# Reading a minibinder's interface with a plasmid stabilization protein

The binder covers a surface of a bacterial plasmid stabilization protein made of a strand near the start of the chain, a short loop and the helices that follow. This surface mixes charged side chains with aliphatic and aromatic ones.

Target sequence: MGKFDIVVRPAARQDLKAIYNWISERASPAIAITYVRRIQSSYDALSDFPERGTRRDHLMTGLRTFGIDRRVTIAFRIDGSSVVILRILYGGRDLEGAIAEEKD

Starting binder, an 86-residue miniprotein: SKKAFMKEFGLTESEVNKAVKKGGYKAAILAYLMKKGEYEIDVFSTEGGIKEFSAKSKKEAKKIILSLLKKFKNKNVSVALAKLED

Structure prediction before any mutation:
């Protein structure tokens, strides 16, 4: 069974919480949880298909990204047998800036 | 008191005794504050807010998640697991 483990980094954890809170405040918790589940399902799929998305090696060696509904960007990399979820960026948040923070 | 300290900080008697032996309750508080769970569990729900739990291992985290999912059977909750890194 060659599935990859999904590892969510602290910054991605905070990103997901911020997305839930943002949508809860502007729409409802019910709508927020539906969207959080879409995000979770999308990055959980990387356990089977880790090499999807667009390479962004110019920002960080091994970095890959993919989009959800043209609203969310998942930034991740493959580390051995793990897929490391680095950031979950909602709306027009700056990918370069977010990745620079993650390297610290 | 030891019992109140254990309850407030979620420490076992063994953990408190070890820290107290090394430097009293102040040392135990500092050890607790420096202690990090390796995993954080966030529960998102249709009722609002985010509930947080910590676990020291993936096995413990899975146990907590399964318990939470059973408790909230038929409710719209989602549970996220994150690994904390130093």
């Amino acid at each position: 069974m060659g599935k990859f483990d999904i590892v969510v980094r602290p910054a991605a954890r905070q990103d997901l919480k911020a997305i839930y809170n943002w949508i809860s405040e502007r729409a409802s918790p019910a709508i927020a949880i539906t969207y959080v589940r879409r995000i979770q399902s999308s990055y959980d799929a990387l356990s089977d298909f880790p090499e999807r998305g667009t390479r962004r090696d110019h920002l960080m060696t091994g970095l890959r990204t993919f989009g959800i509904d043209r609203r969310v960007t998942i930034a991740f990399r493959i580390d051995g047998s793990s897929v490391v979820i680095l950031r979950i960026l909602y709306g027009g948040r700056d990918l370069e800036g977010a990745i620079a923070e993650e390297k610290d | 008191s030891k019992k109140a300290f254990m309850k407030e900080f979620g420490l076992t008697e063994s953990e408190v005794n070890k820290a107290v032996k090394k430097g009293g309750y102040k040392a135990a508080i500092l050890a607790y504050l420096m202690k990090k769970g390796e995993y954080e569990i966030d529960v998102f729900s249709t009722e609002g807010g985010i509930k947080e739990f910590s676990a020291k291992s993936k096995k413990e985290a899975k146990k907590i998640i399964l318990s939470l999912l059973k408790k909230f059977k038929n409710k719209n909750v989602s549970v996220a697991l994150a690994k904390l890194e130093d």

Every structure and binding effect described here is predicted by computation, not measured. Each candidate makes substitutions in the parent, meaning the best binder so far, and is compared with it.

## Aspartate 42 to glutamine, alanine 82 to isoleucine

What happens when the binder gives up a negative charge and enlarges a small side chain? It is predicted to bind more weakly. In the parent, Asp42 lies against target Arg13 and Lys17 and forms a salt bridge with Arg13, while Ala82 sits against target Val8 and Arg13. The candidate cannot be placed reliably on the target. Losing the charge pair or crowding the strand could each be responsible.

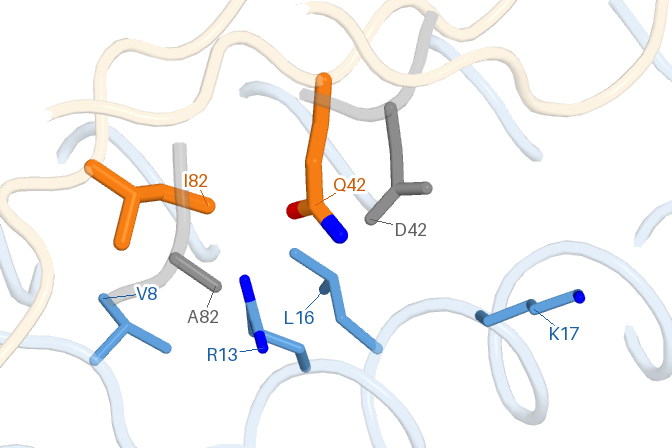
Aspartate 42 to glutamine and alanine 82 to isoleucine near target Val8, Arg13, Leu16 and Lys17, with old side chains gray, new ones orange and target residues blue. Only one of the repeated predictions is pictured each time, with dashes for its possible hydrogen bonds; only those that persist from model to model count as bonds in the text.

## Glutamate 52 to aspartate, lysine 83 to arginine

How does the binder fare with substitutions that preserve charge? Predicted affinity is lower, and the binding arrangement becomes uncertain. The parent's Glu52 forms salt bridges with target Arg13 and Lys17, which a shorter aspartate may struggle to reach. Its Lys83 rests on target Val7 and pairs with Val8 through the backbone. Either substitution could be the costly one.

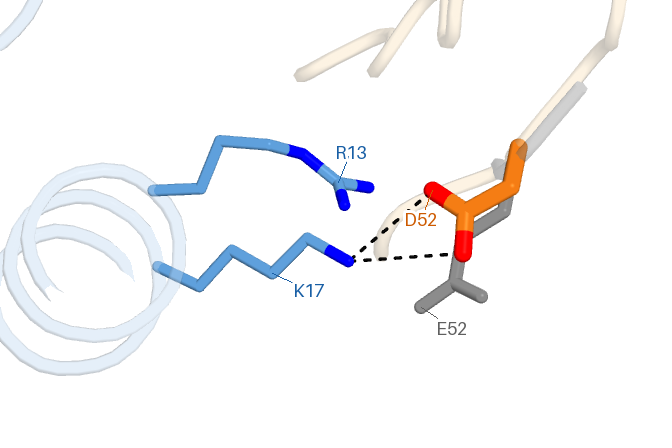
Glutamate 52 to aspartate beside target Arg13 and Lys17.

## Glutamate 8 to phenylalanine, serine 45 to aspartate

What follows from a new ring in the binder's first helix and an acid in its second strand? This candidate is expected to be a weaker binder, and no dependable model of its complex emerges. The parent's Glu8 makes no lasting target contact, whereas Ser45 has a backbone hydrogen bond to target Tyr20. Aspartate might disturb the local backbone, though an effect of phenylalanine on the fold is also possible.

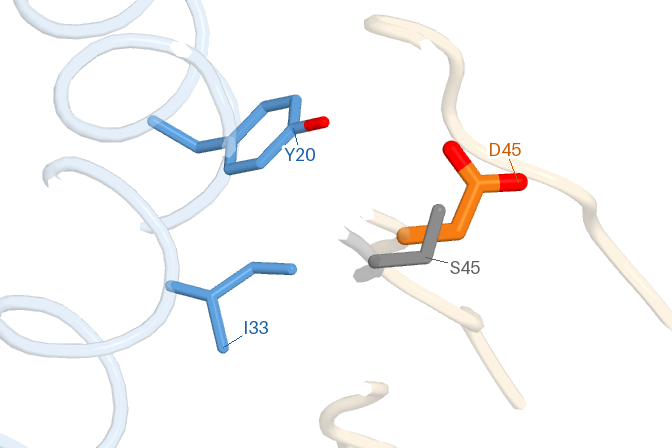
Serine 45 to aspartate near target Tyr20 and Ile33.

## Serine 45 to alanine, alanine 80 to valine

What do two more hydrophobic strand residues bring? They bring a predicted loss, with the binder's position unresolved. Alanine retains the backbone groups through which Ser45 bonds to target Tyr20, and the parent's Ala80 only grazes target Leu16 and Gln40. These contacts offer no clear explanation, and the starting design remains the parent.

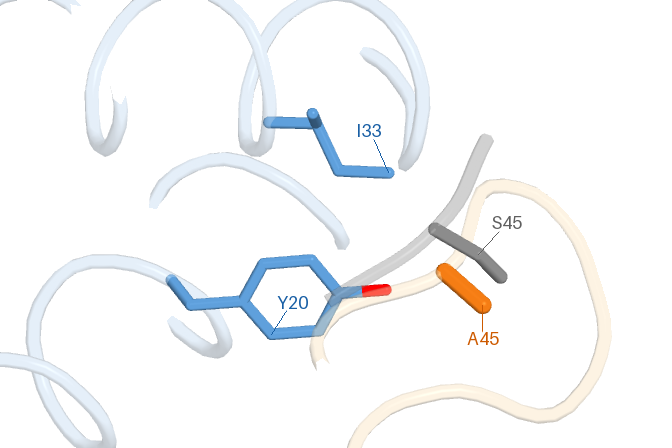
Serine 45 to alanine near target Tyr20 and Ile33.

## Threonine 46 to lysine

How does a longer side chain in this binder loop affect binding? The candidate is predicted to bind more tightly. Thr46 rests on target Ala30 alone. Lys46 keeps that contact, extends to Ile33 and adds a hydrogen bond between its backbone and that of Ala30. No salt bridge appears, so the benefit probably comes from lysine's hydrocarbon stem and the loop's placement. This candidate becomes the parent.

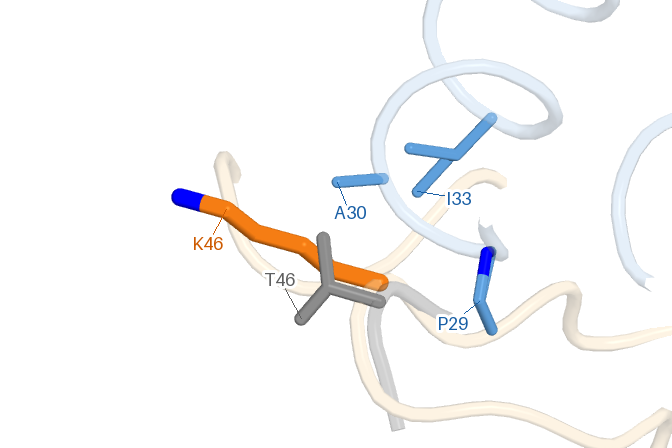
Threonine 46 to lysine beside target Pro29, Ala30 and Ile33.

## Asparagine 76 to leucine, alanine 80 to arginine

What comes of changing the binder's fourth strand and the loop before it? The result is a large predicted gain. Where Ala80 only brushed target Leu16 and Gln40, Arg80 lies along Gln40, hydrogen bonds to it and forms a salt bridge with Asp44, despite the nearby positive charge of target Arg37. Leu76 gives up asparagine's faint contacts with target Ile33 and Arg37.

The binder also shifts on the target. Its Tyr25 now packs against and hydrogen bonds to target Arg37, and its Tyr32 meets target Val8. In exchange, binder Asp42 and Phe44 stop packing against target Lys17 and Leu16, respectively, and Lys46 loses its backbone bond. The new salt bridge is a plausible contributor, but neither substitution is tested alone. Both are carried forward.

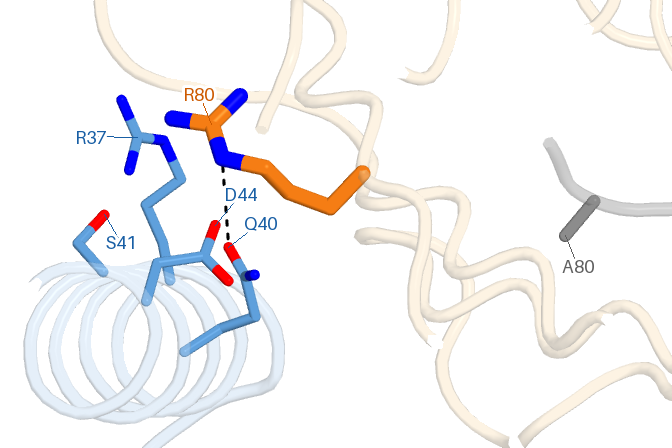
Alanine 80 to arginine among target Arg37, Gln40, Ser41 and Asp44, with the old binder laid onto the new pose.

## Leucine 30 to serine, lysine 46 to serine

What is the effect of replacing two long side chains with serine? The candidate is expected to be a stronger binder. Leu30 only skims target Leu16 and Gln40, whereas Ser30 hydrogen bonds to Gln40 as binder Arg80 gives up its own bond to that residue. Ser46 trades lysine's packing for light contact with target Pro29, Ala30 and Ile33.

Binder Asp42 regains its packing against target Lys17, and Phe44 returns to target Leu16. The smaller residues may let the binder settle more closely, although their contributions cannot be separated. Both serines enter the parent.

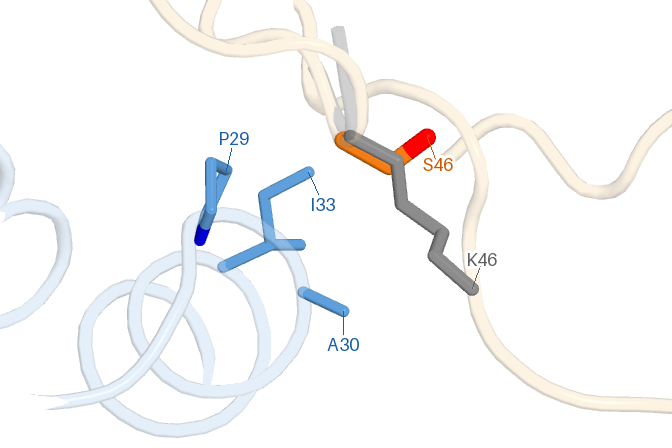
Lysine 46 to serine beside target Pro29, Ala30 and Ile33.

## Serine 46 to glutamine, glutamate 85 to tyrosine

How does the binder respond to a longer loop residue and a ring near its end? Its predicted affinity is lower. Gln46 remains peripheral, brushing target Pro29 and Ile33 but no longer Ala30. Like Glu85, Tyr85 rests on target Val7 and pairs with the Val8 backbone, but it lacks the backbone hydrogen bond to Arg9. That bond, or the negative charge near Arg9, may account for the difference.

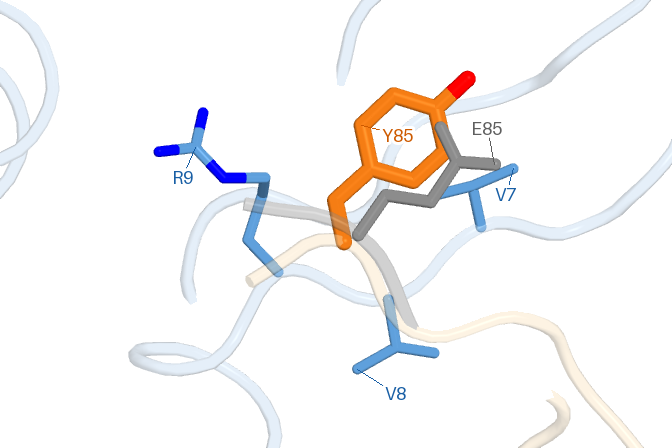
Glutamate 85 to tyrosine beside target Val7, Val8 and Arg9.

## Serine 78 to alanine, leucine 84 to valine

What happens when two fourth-strand side chains are trimmed? The candidate is predicted to bind more weakly. Ala78 still touches target Arg37 but has no hydroxyl to maintain serine's hydrogen bond. Leu84 spans target Val8, Pro10 and Arg13, while Val84 reaches only Pro10. Binder Lys83 also leaves target Val7, and new packing between Ser46 and target Ala30 apparently does not compensate.

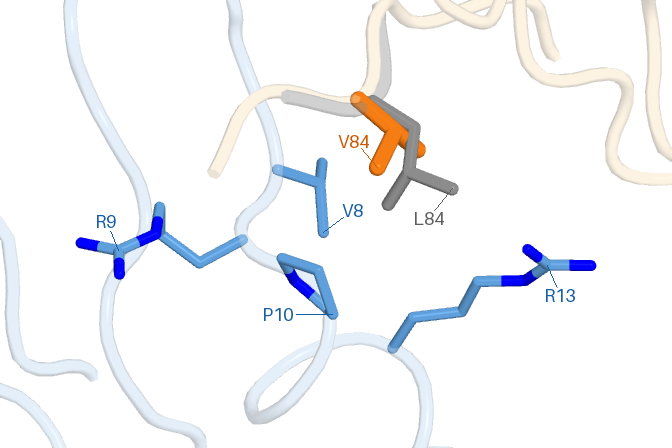
Leucine 84 to valine near target Val8, Arg9, Pro10 and Arg13.

## Leucine 84 to methionine

How does an unbranched hydrophobic residue compare here? It gives a predicted loss. Met84 keeps leucine's contacts with target Pro10 and Arg13 but misses Val8. Since nothing else is substituted, leucine's particular shape seems to matter beyond its hydrophobicity.

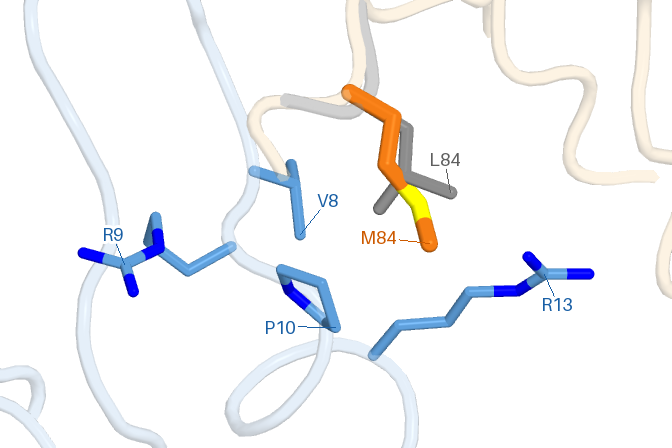
Leucine 84 to methionine near target Val8, Arg9, Pro10 and Arg13.

## Phenylalanine 44 to tyrosine, glycine 48 to tryptophan

What do an added hydroxyl and a bulky ring do to the binder's second and third strands? The candidate is expected to be a much weaker binder. Tyr44 retains phenylalanine's contacts with target Leu16, Lys17, Tyr20 and Val36. Trp48 finds no stable partner, whereas Gly48 lightly touched target Tyr20 and Pro29, and neighboring binder Gly49 loses its backbone hydrogen bond to Tyr20. Replacing a flexible glycine may distort the strand, but the hydroxyl could also be costly in a largely hydrophobic site.

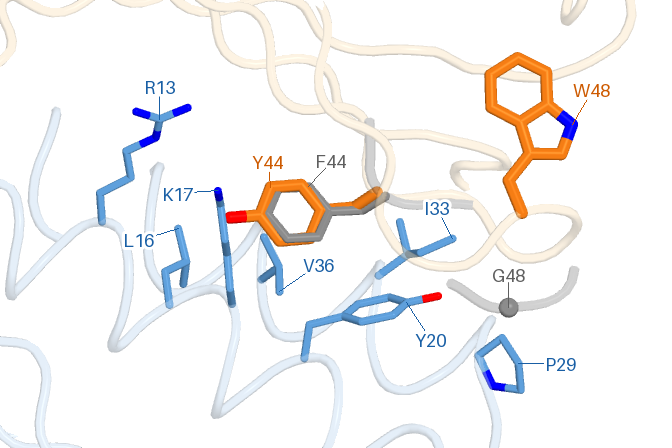
Phenylalanine 44 to tyrosine and glycine 48 to tryptophan near target Leu16, Lys17, Tyr20, Pro29 and Val36.

## Glutamate 38 to lysine

What does reversing this charge in the binder's second strand do? Predicted affinity is essentially unchanged. Neither Glu38 nor Lys38 makes a persistent target contact, which probably explains the indifference. The parent keeps glutamate.

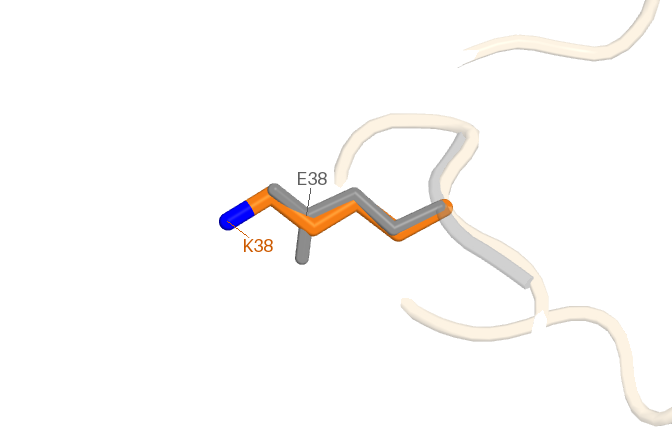
Glutamate 38 to lysine, with no target residue close enough to be drawn.

## Alanine 82 to serine

How much difference does a hydroxyl make here? It causes a large predicted loss, and the binder can no longer be positioned with confidence. In the current parent, Ala82 only grazes target Ile6 and Val8, so direct contacts do not explain the size of the effect. One possibility is that the hydroxyl lacks a partner in these nonpolar surroundings.

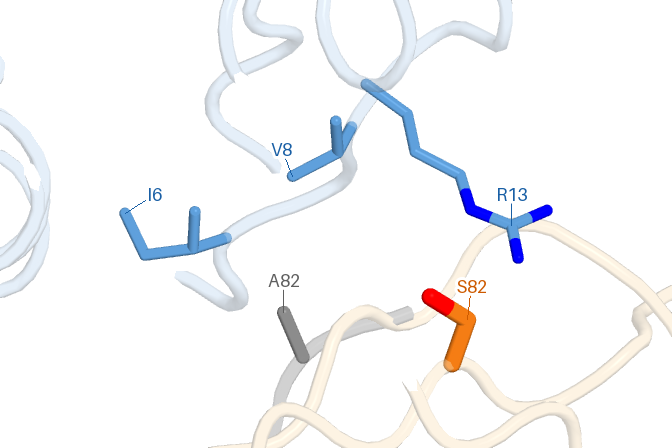
Alanine 82 to serine near target Ile6, Val8 and Arg13, with the candidate laid onto the parent's pose.

## Phenylalanine 44 to glycine, glutamate 52 to lysine

What follows when a ring is removed and a charge reversed? The candidate is predicted to bind far more weakly, with no trustworthy arrangement on the target. Glycine cannot supply Phe44's packing against target Leu16, Lys17, Tyr20 and Val36. Lys52 would also put a positive charge where Glu52 formed a salt bridge with target Lys17. Both are plausible causes, and their shares are unknown.

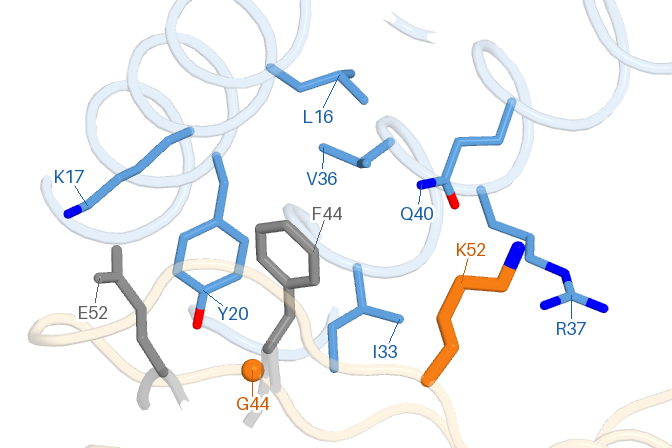
Phenylalanine 44 to glycine and glutamate 52 to lysine near target Leu16, Lys17, Tyr20 and Val36.

## Leucine 84 to tryptophan

How does a large aromatic residue fare in leucine's place? Predicted affinity is lower. Trp84 contacts target Pro10 and Arg13 but not Val8, even though binder Glu85 gains packing against target Arg9 and Asp86 gains a backbone hydrogen bond to it. Valine, methionine and tryptophan all lose Val8, suggesting that this contact is what sets leucine apart.

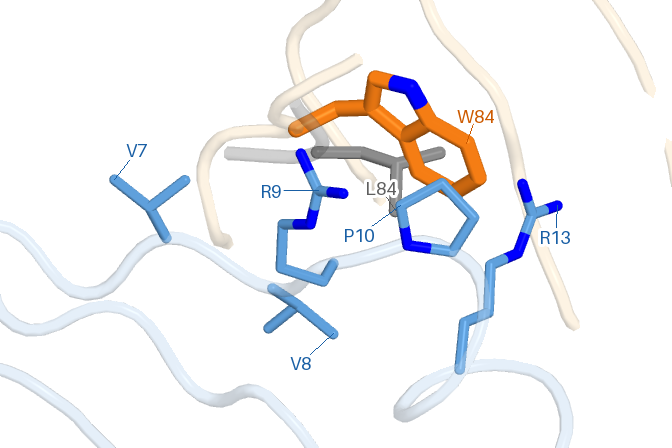
Leucine 84 to tryptophan near target Val7, Val8, Arg9, Pro10 and Arg13.

## Methionine 34 to threonine, alanine 82 to leucine

What results from a smaller residue in the binder's first strand and a larger one in its fourth? The pair gives a predicted loss. Leu82 presses against target Ile6 and Val8, which alanine only brushed, and neither Met34 nor Thr34 holds a target contact. The contacts leave the loss unexplained. Leucine may crowd the paired strands, or threonine may unsettle the binder's fold.

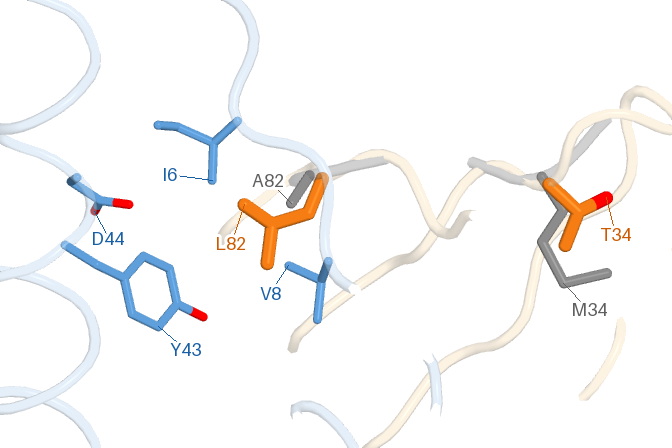
Alanine 82 to leucine and methionine 34 to threonine, with target Ile6, Val8, Tyr43 and Asp44.

## The resulting binder

The best design is the parent formed by leucine 30 to serine and lysine 46 to serine. Relative to the start, it carries Ser30, Ser46, Leu76 and Arg80. It is expected to be a much stronger binder, and its interface is modelled with confidence.

Final sequence: SKKAFMKEFGLTESEVNKAVKKGGYKAAISAYLMKKGEYEIDVFSSEGGIKEFSAKSKKEAKKIILSLLKKFKNKLVSVRLAKLED

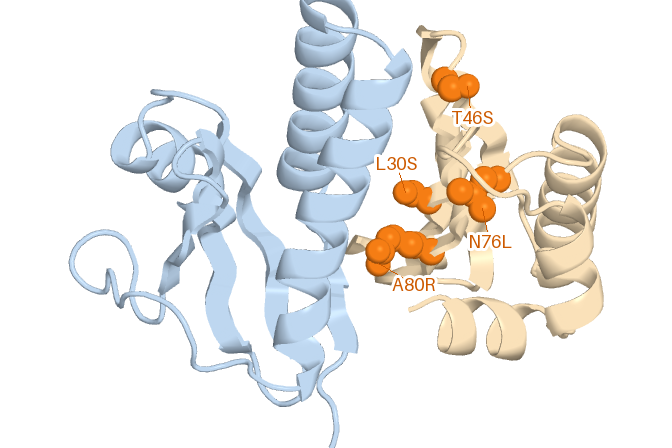
The whole final complex, with the target pale blue, the binder pale orange and side chains that differ from the start as orange spheres.

## What this target wants from a binder

The predictions favor pairing with the target's exposed strand, with the backbones of binder Lys83 and Glu85 bonding to target Ile6, Val8 and Arg9. Leucine at binder position 84 fits across target Val8, Pro10 and Arg13 better than methionine or tryptophan. Alanine is preferred at 82, where serine is especially costly and neither candidate with a larger residue improves predicted binding.

On the helices, the favored binder sets Phe44 against target Leu16, Lys17, Tyr20 and Val36, with backbone bonds from Ser45 and Gly49 to Tyr20. Its acidic residues at 40, 42 and 52 complement target Arg13 and Lys17, while Arg80 pairs with target Asp44. Small hydroxyl-bearing residues at binder positions 30 and 78 hydrogen bond to target Gln40 and Arg37, respectively. Position 46 needs little contact in this arrangement, and 38 accepts either charge.

The predictions argue against making position 82 polar or reshaping Leu84. With less certainty, because those substitutions come in pairs, they also discourage removing the ring at 44, adding bulk at 48, and neutralizing, shortening or reversing the acids that face target Arg13 and Lys17.